User: The target is the thiol:disulfide interchange protein DsbG from Xanthomonas cissicola.

Target sequence: EILGVSIYVFVDPTCQYCHRLMSMVRPYIAAGTLQVRWLPVAILSSRSPGLAEAMYKAPNVAQAIQSVSTNMLKPVPESEAIRLQLAQNLLAMRDTGQTGVPLVVYRVGQRVVIKSGVPTDAELVALAGGAK

Starting nanobody (VHH), numbered sequentially along the chain: QVQLVESGGRLVQTGGSLRLSCAASGDTFGINKMGWFRQAPGKEREFVAAIWRSDGSPYYADSVAGRFTISRDNAKNTVALQMNSLKPEDTAIYYCAAIKGLGGGRFDLYWGQGTQVTVSS

A model of the two together, with the target as the first chain:
């Protein structure tokens, strides 16, 4: 992969472990060795849908993720589109068989790899293809 | 372990009303959201409505907004779905779902066995 490995991460915007992961991946995203697609779910708090909407509306995804991870993002009224996306993401999580956030999903060749919880620093280095 | 039991599904005519109920039993401490999904023949399961236990905030799929109302009774660990102005496209098996928080970002997702709703012309 030319620009690094692409991963999908299911997150609840109110989850402290999700915030930890958001902070941990920031240097790899900045270095271009990891690309992350964040998939919000609303499972932990009634504030989660409004935070997901605020993330969706943000003009800059990296800034939105920074704001969420530091508890600086304010929730806004959620749209029908975000409600649908949150429900679809929950069903996708069910299909993985895993029931916890953060949930990291990526491909190695034809194989789908699913990692539950916050990866270790060593696992992130390995995933990013040797980025340190 | 949490068991979810749906009730109230039956045959109704177009324009009619129906109330579904779902009771949660077992180790229900920590359930933070309950809701409904449905699956029509030949279609994927889709979201219908959900309600947070903490503040009773409901939310709905666009296809049912204004026609369906979700409500809760936290003391009985039940949710209900009042379905008005039913259409043939509302025909589906309706599944109750519950999310139970376990701390640390972990949760369990529980499903009922479903209750059939059939809306005839």

Advisor: Every structure and every effect on binding discussed here comes from computer prediction, not from measurement.

User: The first trial is D108L, in the nanobody's CDR3. How does it fare?

Advisor: D108L is predicted to be deleterious. In the starting design, D108 only grazes the target's T99, yet with leucine there the complex cannot be modelled with confidence. So faint a contact does not explain the loss. The aspartate may help shape CDR3 or suit a position exposed to water. The starting design remains the current lead.

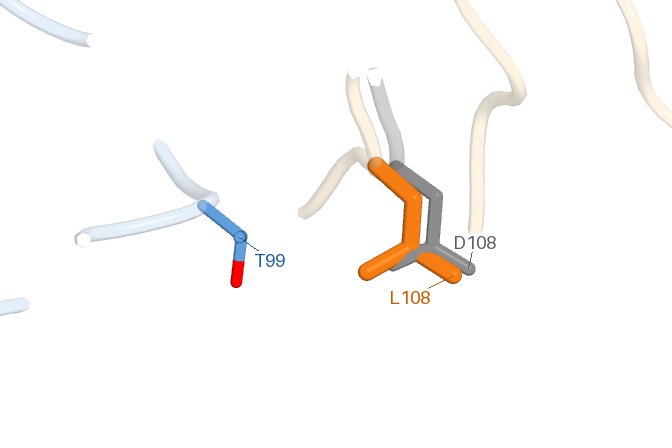
D108L beside the target's T99, with the old side chain in gray, the new one in orange and target residues in blue. Dashes in these pictures mark polar contacts in a single prediction; some don't hold up in repeat predictions, and the text doesn't count them.

User: What about R53V and Y59D together, both in CDR2?

Advisor: The pair comes out ahead in the prediction. Binder position 53 has no lasting contact with the target as either arginine or valine. At position 59, tyrosine rests against the target's R83, and aspartate keeps that contact while adding a salt bridge, though it also sits near the like charge of the target's E78. Pairing with R83 is a plausible source of the gain, but this trial cannot divide the credit between the mutations. Both enter the current lead.

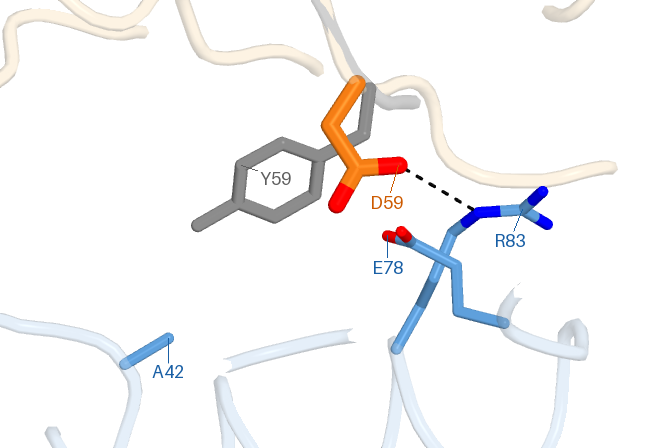
Y59D, shown with the target's A42, E78 and R83.

User: What does I99H do in CDR3?

Advisor: Computed binding goes down sharply. The binder's I99 lies against the target's I43, a contact between two hydrophobic side chains, and the histidine variant has no reliable placement on the target. A flat, polar ring is probably a poor substitute for a branched hydrocarbon on this greasy patch. I99 stays.

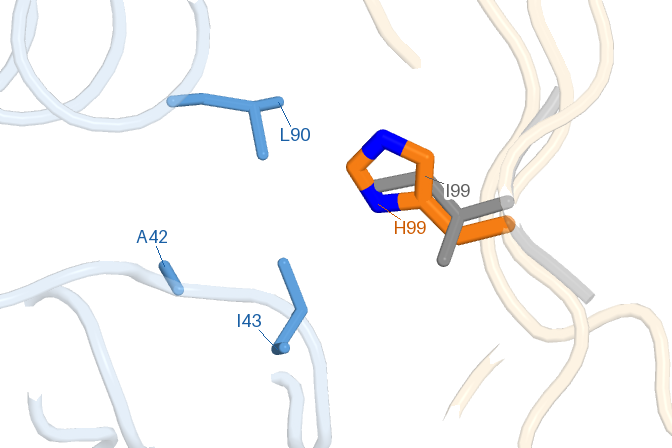
I99H, with the target's A42, I43 and L90 nearby.

User: And G105F, further along the same loop?

Advisor: G105F scores far below the current lead in the prediction. The binder's G105 forms a main-chain hydrogen bond with the backbone of the target's V101, and with phenylalanine the binding arrangement becomes uncertain. Glycine lets two backbones approach closely and permits bends that other residues resist, so a large ring may interfere with either. The glycine is kept.

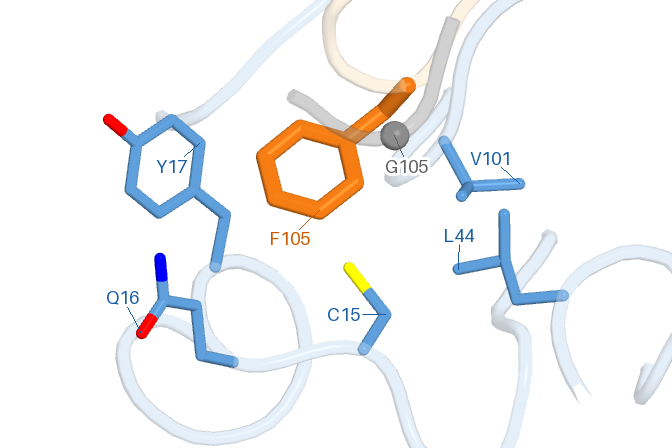
G105F among the target's C15, Q16, Y17, L44 and V101.

User: How does G101L, also in CDR3, compare?

Advisor: It is predicted to boost binding. The binder's G101 makes no consistent contact, whereas leucine reaches the target's L44. Elsewhere, the binder's D59 stops packing against the target's R83. The likely gain is that one leucine covers another, extending the hydrophobic contact that the nanobody already makes around the target's I43. G101L joins R53V and Y59D in the current lead.

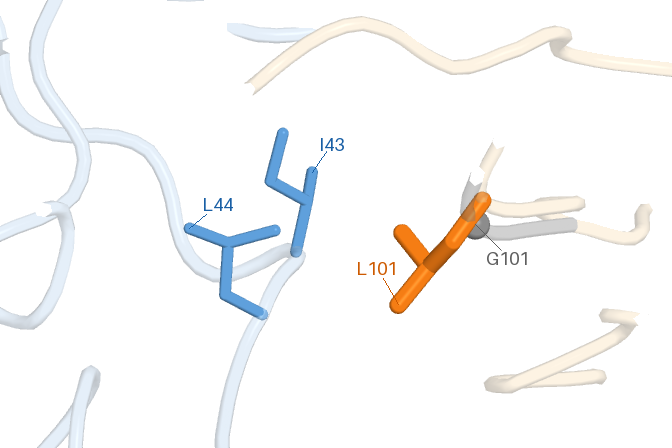
G101L alongside the target's I43 and L44.

User: What happens with W52N in CDR2?

Advisor: W52N is predicted to be strongly deleterious. The binder's W52 spreads across a target loop, touching A42, I43, L44, S45 and S46, and also reaches P49 in a helix. With asparagine, no dependable model of the complex emerges. A small amide presumably cannot replace the broad surface of the tryptophan's fused rings. The mutation is dropped.

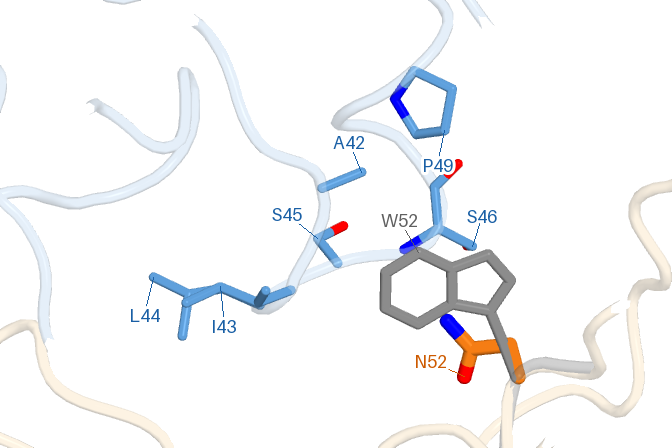
W52N laid onto the earlier design's pose, with the target's A42, I43, L44, S45, S46 and P49.

User: Back in CDR3, what is the result for G105S?

Advisor: Computed binding goes down, though less than with phenylalanine. The binder's S105 preserves glycine's main-chain hydrogen bond to the target's V101, adds a hydrogen bond to that residue's backbone and nestles against it. The contacts alone would suggest a gain, so they do not account for the result. Even a small side chain may cost the loop a shape that glycine adopts easily. G105 stays.

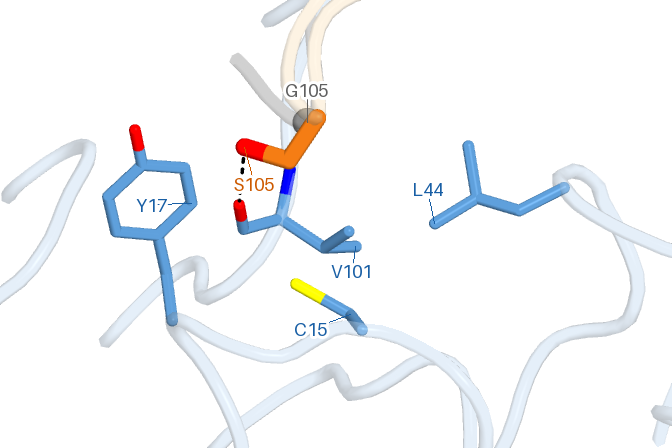
G105S with the target's C15, Y17, L44 and V101.

User: The next trial combines W52Y and D59Y in CDR2. Where does it land?

Advisor: It comes out far behind in the prediction. The binder's Y52 hydrogen-bonds to the backbone of the target's A42 and S45 and still leans on S45 and S46, but it gives up tryptophan's packing against A42, I43, L44 and P49. Restoring the binder's Y59 removes the like charge near the target's E78 and brings back packing on R83. Meanwhile, the binder's D62 loses the salt bridge it makes with R83 in the current lead. Reduced hydrophobic coverage and weaker charge pairing could both contribute, and neither mutation can be blamed alone. Neither is kept.

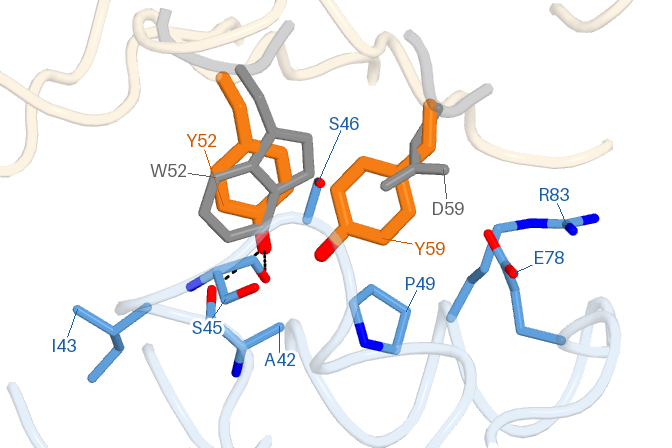
W52Y and D59Y, with the target's A42, I43, S45, S46, P49, E78 and R83.

User: What about W52L by itself?

Advisor: W52L is predicted to diminish binding greatly. The wide contact between the binder's tryptophan and the target's A42 to S46 loop gives way to a complex with no trustworthy geometry. Leucine is hydrophobic, so that property alone appears insufficient. The size and flat shape of tryptophan probably matter too, and it remains in place.

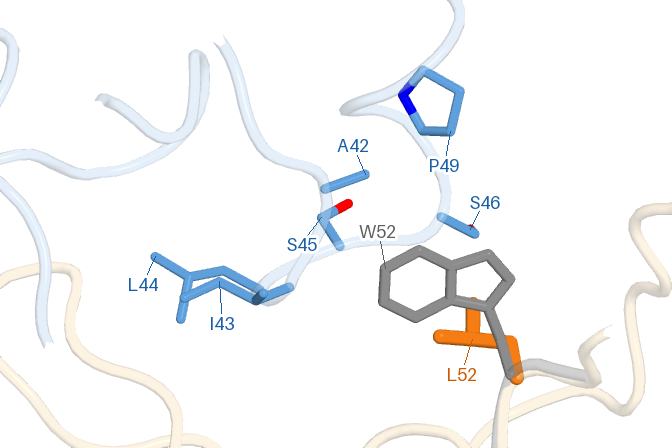
W52L laid onto the earlier design's pose, beside the target's A42, I43, L44, S45, S46 and P49.

User: How does K33R in CDR1 turn out?

Advisor: K33R is predicted to be beneficial. Both lysine and arginine at this binder position hydrogen-bond to the backbone of the target's A42, so no new partner explains the gain. Arginine keeps the positive charge, and its longer reach and flat guanidinium group may offer a better angle to the backbone oxygen. The current lead now carries K33R, R53V, Y59D and G101L.

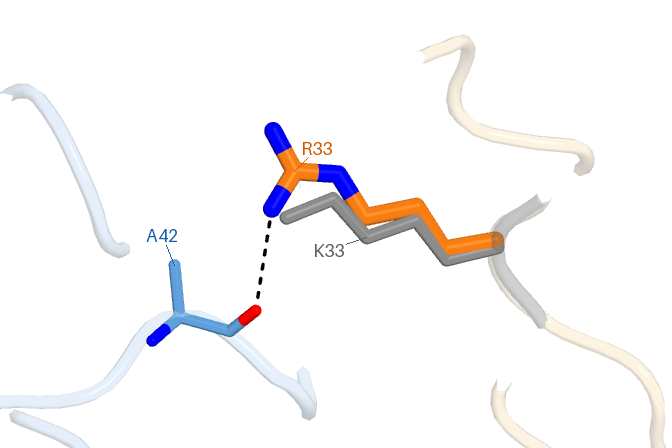
K33R next to the target's A42.

User: What does G105Y do to that design?

Advisor: Computed binding drops steeply. The binder's Y105 retains the main-chain hydrogen bond with the target's V101, and its ring gains contact with the target's C15, Y17 and L44. However, the binder's framework residues F37 and W111 lose their packing against the target's L91 and R94, respectively. Making room for the ring may shift the nanobody away from that helix, so new local contacts come at a cost elsewhere. G105 is retained.

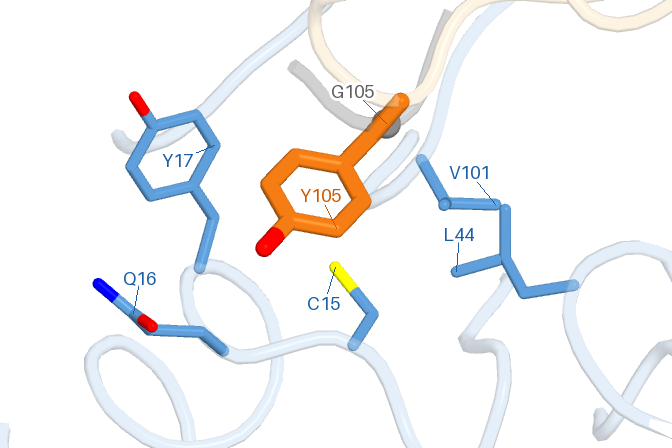
G105Y among the target's C15, Q16, Y17, L44 and V101.

User: And D59V in CDR2?

Advisor: D59V scores below the current lead in the prediction. At this stage, the binder's D59 is notable only for lying near the target's negatively charged E78. Valine removes that apparent repulsion and settles against the target's R83, so the contacts do not explain the decline. A negative charge in the neighborhood of R83 may be worth more than hydrophobic contact with it, even without a steady salt bridge. D59 stays.

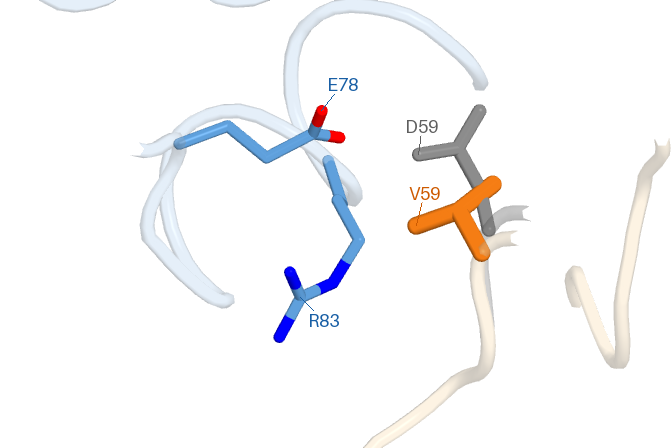
D59V with the target's E78 and R83.

User: How does W52N fare now that the current lead includes K33R?

Advisor: It is again predicted to be strongly deleterious. The binder's W52 covers the target's A42 to S46 loop and P49 as before, and the asparagine variant again lacks a credible bound position. The binder's R33 holds the same loop at A42, but apparently cannot make up for the missing rings. The current lead is unchanged.

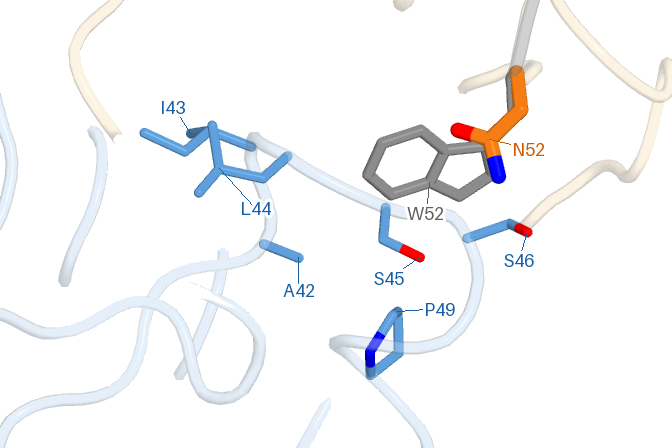
W52N laid onto the earlier design's pose, near the target's A42, I43, L44, S45, S46 and P49.

User: What about D59N in CDR2 together with G105K in CDR3?

Advisor: This pair falls far behind in the prediction. The mutations neutralize the binder's charge near the target's E78 and put a long, positive side chain where the binder's backbone meets the target's V101. The resulting model is too uncertain to assign contacts. Trouble from lysine would fit the other substitutions at 105, but D59V also loses ground, so D59N may share the responsibility. Both are discarded.

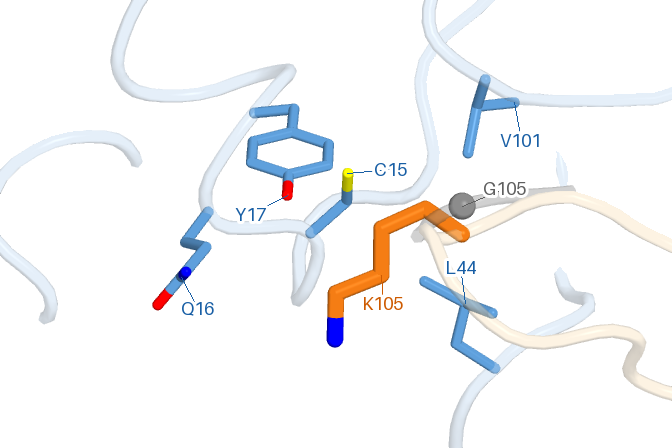
G105K with the target's C15, Q16, Y17, L44 and V101.

User: What is the outcome of W52G?

Advisor: Computed binding goes down by a wide margin. Glycine removes the whole side chain that the binder lays over the target's A42 to S46 loop and P49, and the nanobody can no longer be placed with any certainty. Together with the asparagine and leucine results, this suggests that W52 is an anchor of the interface. It stays.

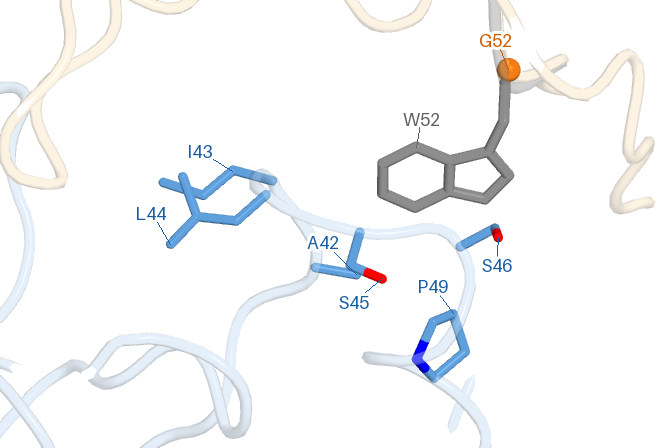
W52G laid onto the earlier design's pose, with the target's A42, I43, L44, S45, S46 and P49.

User: And S54R, also in CDR2?

Advisor: S54R is predicted to be neutral. The binder's S54 just brushes the target's S46, and arginine finds no persistent partner. The position probably lies at the rim of the interface, where a long, charged side chain can point into water with little effect. The current lead keeps its serine.

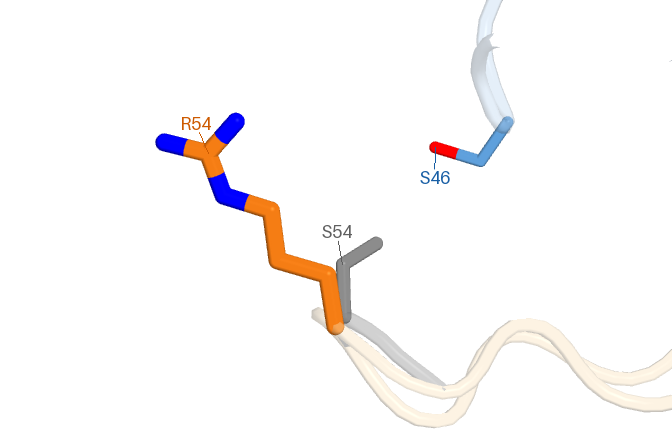
S54R beside the target's S46.

User: Which design is best overall?

Advisor: It is the one carrying K33R, R53V, Y59D and G101L. Its predicted binding is far better than that of the starting nanobody, and its interface is modelled with confidence.

Final sequence: QVQLVESGGRLVQTGGSLRLSCAASGDTFGINRMGWFRQAPGKEREFVAAIWVSDGSPDYADSVAGRFTISRDNAKNTVALQMNSLKPEDTAIYYCAAIKLLGGGRFDLYWGQGTQVTVSS

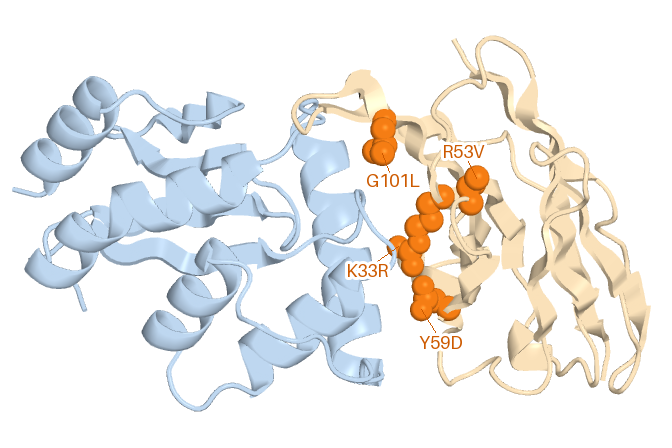
The whole final complex, with the target in pale blue, the binder in pale orange and the side chains that differ from the start as orange spheres.

User: So what does this target want from a binder?

Advisor: The predictions favor broad coverage of the target's A42 to S46 loop. On the binder, that means tryptophan at 52, hydrophobic I99 against the target's I43, and leucine at 101 against its L44. Arginine is preferred over lysine at binder position 33, where it hydrogen-bonds to the loop's backbone. The binder's N32 and D55, which are never varied, add hydrogen bonds to the same loop.

Near the target's V101, the predictions favor glycine at binder position 105, allowing the backbones to pair. The binder's F107 bonds to the target's T99 and fits among I43, L90, M93 and G100, while its F37, F47, L109 and W111 cover the helical face formed by the target's A87, L90, L91 and R94. These hydrophobic binder residues are also untested, so their importance is inferred from contacts alone. Around the target's R83, acidic residues appear suitable: the binder's D62 forms a salt bridge, and aspartate outperforms valine at 59 despite the target's nearby E78.

The changes to avoid, by these predictions, are shrinking the binder's W52, adding a side chain at 105, especially a bulky one, putting histidine at 99 and replacing D108 with leucine. Extra contacts are no guarantee of a gain when they may disturb the fit that is already there.